The target was a bacterial zinc-dependent peptidase.

Target sequence: MKVMRVLLQPIGENDWQLLARVALKIPQFLPFVECQVSPKAMPLPPGAITPRRQWLANALLSQLTVPSGFDRVVGITSVDLVVPPFNFVFGIAEIDGKRAVVSTARLTDHNEEITELRTVKEVLHELGHTLGLPHCPDPTCVAAFSNTLADTDRKGPQFCIKCYQKLLVAWQQQCCDAEEAEAK

Starting nanobody, numbered sequentially along the chain: QVQLQESGGGLVQAGGSLRLTCALSERISSFITLGWFRQPPGKEREFVASLRWDLGITHYTDSVKGRFTISRDNAENTLYLQMNSLKTEDTAVYYCAASKILAFIDPDGYDYWGQGTQVTVSS

All structures and outcomes described here were computed by structure prediction, and none was measured in a binding experiment.

The first variant swapped lysine 100 to threonine and isoleucine 105 to tryptophan, both in the binder's CDR3 loop. Neither old residue had known contacts, because the starting design could not be placed reliably on the target. Predicted affinity was lower. The variant's placement was also uncertain, so no contact explained the drop.

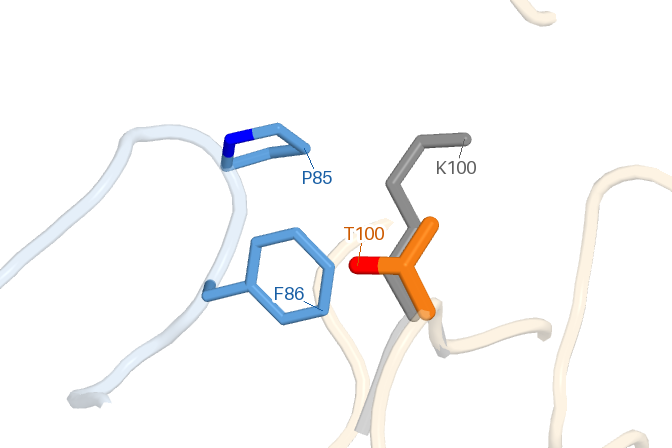
Lysine 100 to threonine near target Pro85 and Phe86, with the old binder laid onto the new pose (old side chain gray, new one orange, target residues blue). These views use one predicted model apiece and draw its polar contacts as dashes; the text follows the consensus of the predictions, so the two can differ.

Again from the starting design, CDR3 leucine 102 went to valine and phenylalanine 104 to tryptophan, neither having defined partners. The variant was inferior by the score. It too lacked a dependable binding mode, which left the cause open.

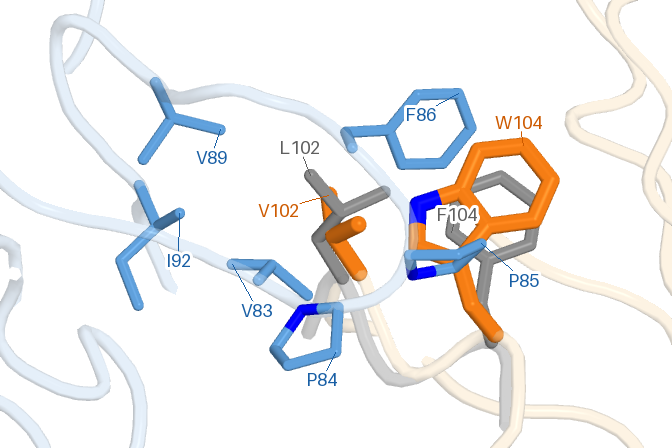
Leucine 102 to valine and phenylalanine 104 to tryptophan, with target Val83, Pro85, Phe86 and Ile92.

Isoleucine 101 to arginine was paired with phenylalanine 104 to methionine in the same unplaced loop. Predicted affinity was far higher, and both swaps were carried forward in the best design so far. The binder now had a well-defined position. Its Arg101 lay against target Leu61 and hydrogen-bonded to Ser62, despite the like charge of target Arg99 nearby, while Met104 rested on target Pro85 and Phe86. A flexible, nonpolar methionine plausibly suited those two rings, but this variant could not apportion the credit.

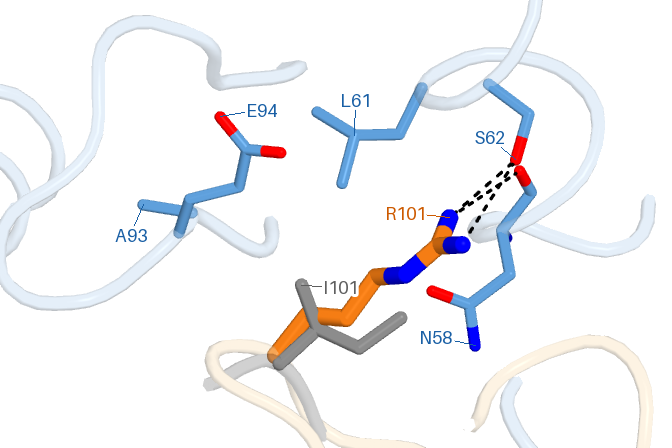
Isoleucine 101 to arginine, with target Asn58, Leu61, Ser62 and Glu94.

The next variant combined leucine 102 to valine with methionine 104 to glutamate. Leu102 had touched target Val83, Phe86 and Ile92 and made a backbone hydrogen bond to Asn58, and Met104 had covered target Pro85 and Phe86. The pair was predicted to destabilize the complex greatly, and the binder lost its defined position. Shortening one side chain and charging the other probably spoiled the match to this hydrophobic patch, though either swap might have been enough.

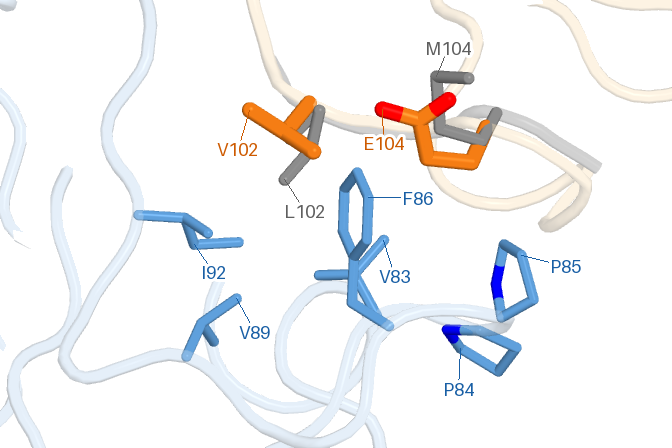
Leucine 102 to valine and methionine 104 to glutamate, with target Val83, Pro85, Phe86 and Ile92.

In CDR2, leucine 55, which leaned on target Phe145, was swapped to glycine. This was inferior by the score to the best design so far. Gly55 made no lasting contact, and the neighbouring binder Asp54 lost its hydrogen bond to target His135. The leucine likely both supplied nonpolar contact and steadied the loop.

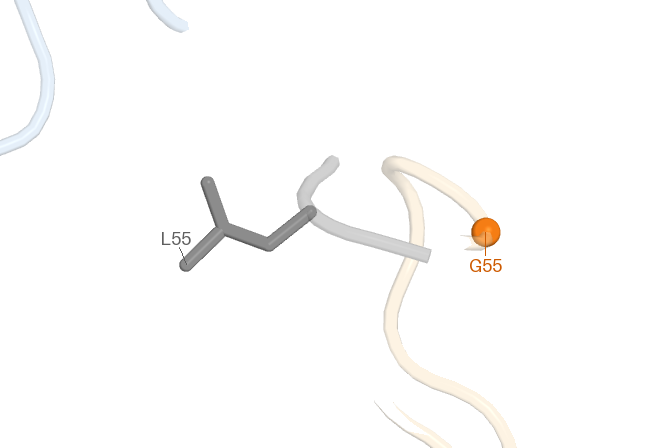
Leucine 55 to glycine, with the old binder laid onto the new pose and no target residue near enough to draw.

Aspartate 54, the CDR2 residue hydrogen-bonded to target His135, was changed to isoleucine. Predicted affinity was much lower, and no reliable complex emerged. An isoleucine side chain cannot form that bond, which suggested that this spot needed a polar partner for the histidine.

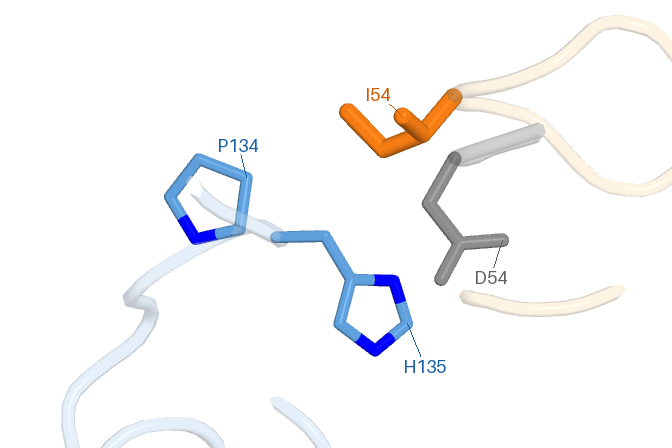
Aspartate 54 to isoleucine, laid onto the earlier pose beside target Pro134 and His135.

Alanine 103 to tyrosine altered a CDR3 residue that only grazed target Asn58, Val83 and Pro84. By the score, the variant was far inferior. Its contacts could not be assigned, but the alanine may have occupied a gap too narrow for an aromatic ring. Light contact need not mean spare room.

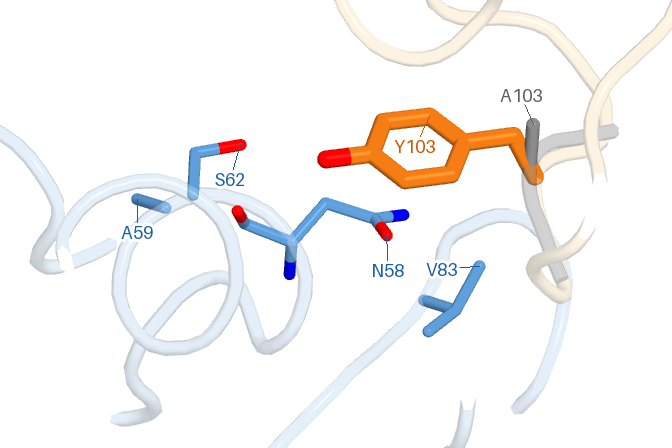
Alanine 103 to tyrosine, laid onto the earlier pose beside target Asn58, Ala59, Ser62 and Val83.

Lysine 100 was then swapped to leucine. The lysine had lain along target Ile95, and the two residues shared a hydrogen bond between their backbones. The swap was predicted to destabilize the complex severely, leaving the binder's location uncertain. Leucine has the same backbone groups, so the cause probably lay in its branched shape or missing charge.

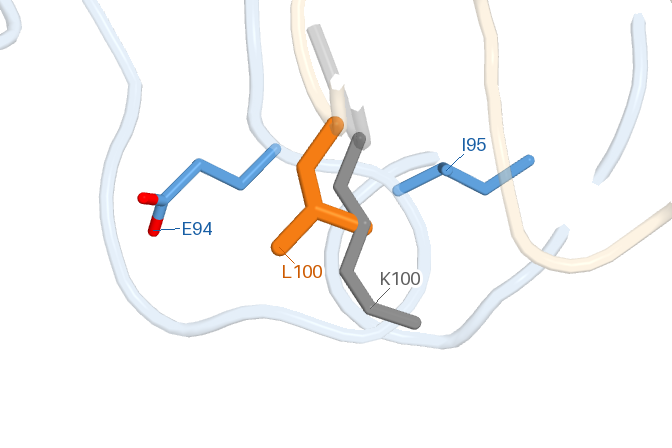
Lysine 100 to leucine, laid onto the earlier pose beside target Glu94 and Ile95.

Another variant took lysine 100 to tryptophan, at the same contact with target Ile95. Predicted affinity was far lower, with no trustworthy placement. Together with the leucine result, this suggested that a slender, charged side chain suited the position better than hydrophobic bulk. The acidic target Glu94 was nearby, but no salt bridge to it had been seen.

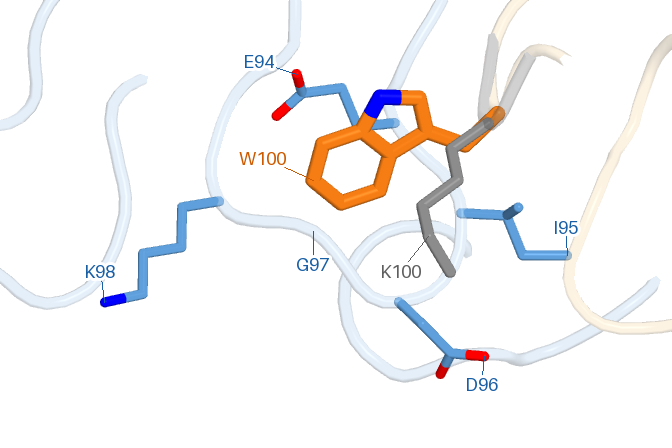
Lysine 100 to tryptophan, laid onto the earlier pose beside target Glu94 through Lys98.

Isoleucine 105, the CDR3 residue resting on target Pro84, was swapped to phenylalanine. The result was far inferior by the score, and the interface was no longer well defined. Aromatic rings often stack well on proline, but here the longer, flatter side chain may not have fitted the space that isoleucine filled.

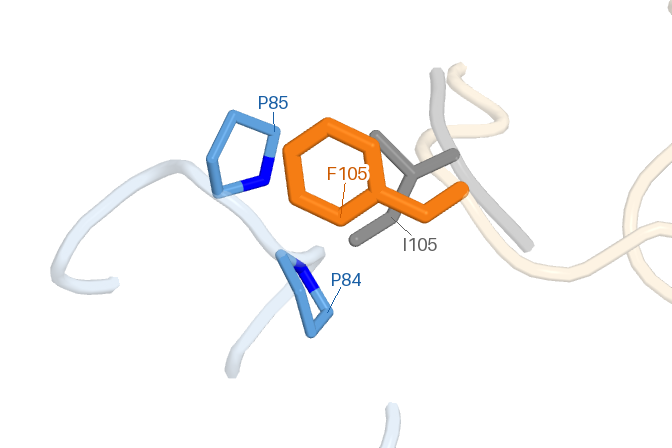
Isoleucine 105 to phenylalanine, laid onto the earlier pose beside target Pro84 and Pro85.

Histidine 59 to tryptophan changed a CDR2 residue in contact with target Pro85. A large destabilization of the complex was predicted. The binder found no settled position, perhaps because the double ring crowded the target loop where the smaller histidine had fitted.

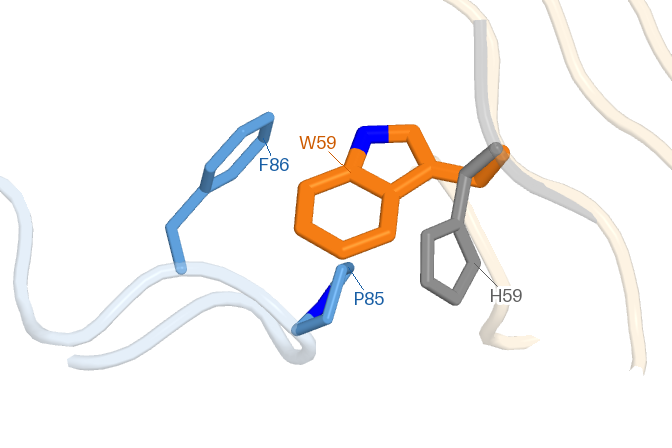
Histidine 59 to tryptophan, laid onto the earlier pose beside target Pro85 and Phe86.

Methionine 104, lying over target Pro85 and Phe86, was swapped to leucine on its own. Predicted affinity was much lower, and no new contacts could be trusted. The two residues are similar in size and both nonpolar, so the surface seemed to need methionine's unbranched reach and flexibility.

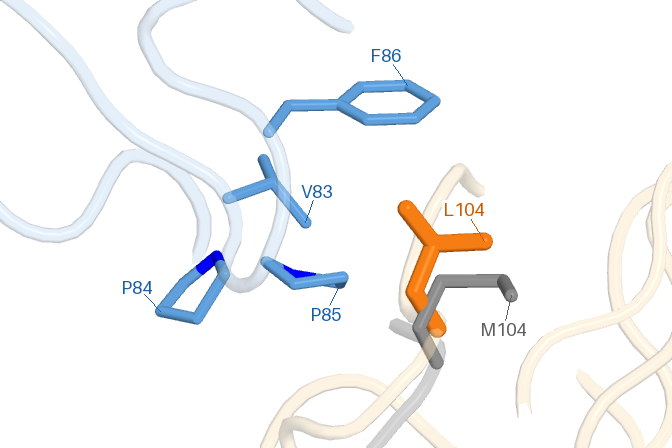
Methionine 104 to leucine, with target Val83, Pro84, Pro85 and Phe86.

Arginine 101 to threonine came with leucine 102 to tryptophan. The arginine had engaged target Leu61 and Ser62, and the leucine side chain had sat among target Val83, Phe86 and Ile92. This variant was far inferior by the score and could not be positioned with confidence. Tryptophan may have overfilled the leucine's site, although its effect was not separated from that of threonine.

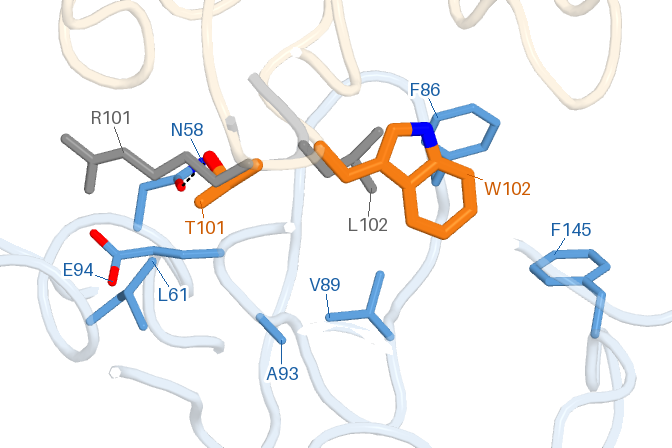
Arginine 101 to threonine and leucine 102 to tryptophan, with target Asn58, Leu61, Phe86 and Phe145.

Further along CDR3, glycine 109, which had no persistent contact with the target, went to alanine. The swap was predicted to stabilize the complex and became part of the best design so far. Ala109 now touched target Asn58. Its methyl group probably filled a small gap, and it may also have stiffened the loop.

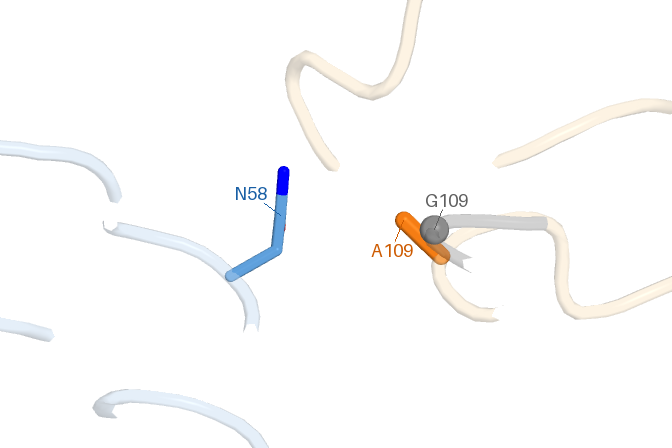
Glycine 109 to alanine, with target Asn58.

Arginine 52, a CDR2 residue set against target Phe86, was swapped to tyrosine. Predicted affinity was far higher, making this the best design so far. Tyr52 kept the Phe86 contact and also reached target His135. Binder Asp54 gained contact with target Pro134 and His135, plus a hydrogen bond to the His135 backbone, and binder Arg101 was no longer close to target Arg99. The tyrosine ring likely bridged the two target rings and helped CDR2 sit more snugly.

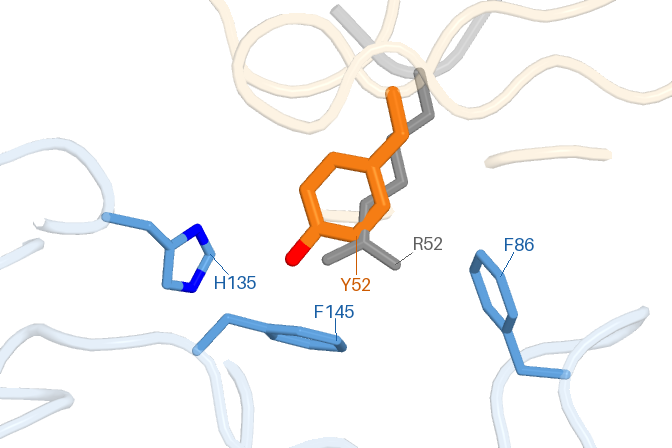
Arginine 52 to tyrosine, with target Phe86, His135 and Phe145.

Leucine 55 to glutamate was tried with leucine 102 to tyrosine. Leu55 by now touched target His135 as well as Phe145, while Leu102 still met target Val83, Phe86 and Ile92. The swaps were predicted to destabilize the complex greatly, and no clear binding mode remained. A charge beside Phe145, a larger polar-tipped ring in the hydrophobic patch, or both could have been responsible.

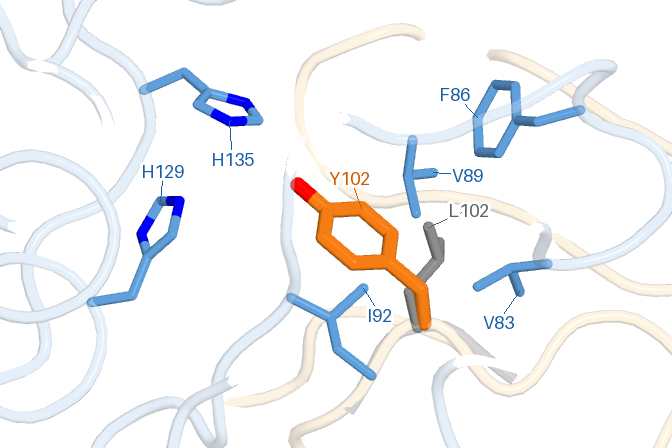
Leucine 102 to tyrosine, with target Val83, Phe86, Ile92 and His135.

Arginine 101, which contacted target Leu61 and hydrogen-bonded to Ser62, was swapped to valine. Predicted affinity was essentially unchanged, and the arginine was retained. Val101 gave up the hydrogen bond but touched target Leu61 and Glu94, so neither that bond nor the positive charge appeared essential. This hinted, without proving it, that Met104 had mattered more when the two were introduced together.

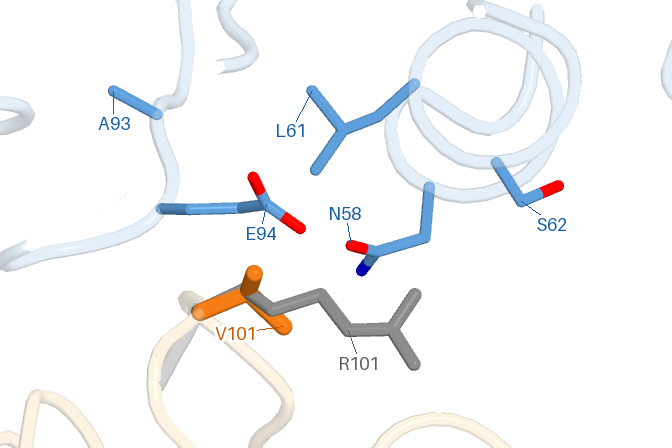
Arginine 101 to valine, with target Asn58, Leu61, Ser62 and Glu94.

Arginine 101 to threonine was also combined with leucine 102 to proline, replacing the side chains that met target Leu61 and Ser62 and the patch of Val83, Phe86 and Ile92. The variant was inferior by the score. Thr101 hydrogen-bonded to target Asn58 and touched Leu61 and Glu94. Pro102 kept the backbone bond to target Asn58 and the contact with Ile92, but no longer reached Val83 or Phe86. That loss may have outweighed new contacts from binder Lys100 to target Glu94 and from binder Met104 to target Val83, though neither swap was tested alone.

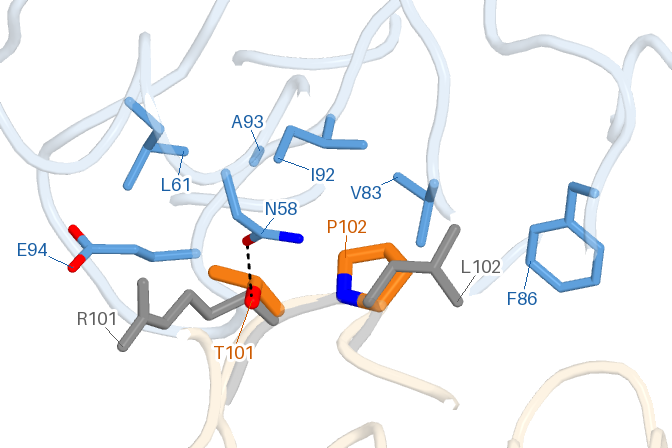
Arginine 101 to threonine and leucine 102 to proline, with target Asn58, Leu61, Val83, Phe86, Ile92 and Glu94.

The best design overall carried arginine 52 to tyrosine, isoleucine 101 to arginine, phenylalanine 104 to methionine and glycine 109 to alanine. Its predicted affinity was far higher than that of the starting design, and its interface was modelled with confidence.

Final sequence: QVQLQESGGGLVQAGGSLRLTCALSERISSFITLGWFRQPPGKEREFVASLYWDLGITHYTDSVKGRFTISRDNAENTLYLQMNSLKTEDTAVYYCAASKRLAMIDPDAYDYWGQGTQVTVSS

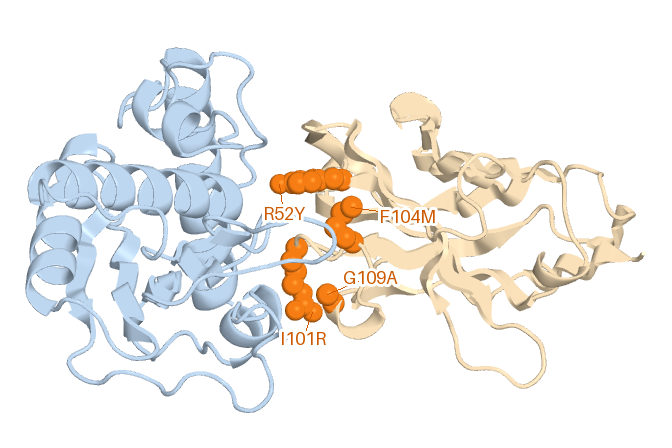
The whole final complex, with the target pale blue, the binder pale orange and the side chains that differ from the start as orange spheres.

The predictions favored a binder that covered the target's Val83 to Phe86 loop and nearby Ile92 with closely fitted, mostly nonpolar side chains. In CDR3, that meant leucine at 102, flexible methionine at 104 and isoleucine at 105, with small alanines at 103 and 109. Lysine was preferred at 100, where it paired backbones with target Ile95, a residue also touched by binder Ile32. Position 101 was more tolerant, with arginine or valine serving against target Leu61. In CDR2, the predictions favored tyrosine at 52 against target Phe86 and His135, a hydrogen-bonding aspartate at 54 for His135, and a nonpolar leucine at 55 for Phe145. Binder Ile57 and His59 completed the cover of target Phe86 and Pro85.

The predictions disfavored larger aromatic residues at binder positions 59, 100, 103 and 105, leucine at 100 or 104, a nonpolar replacement for Asp54 and removal of the Leu55 side chain. Replacing Leu102, or putting glutamate at 55 or 104, also went with lower predicted affinity, although those changes were only ever made alongside another swap.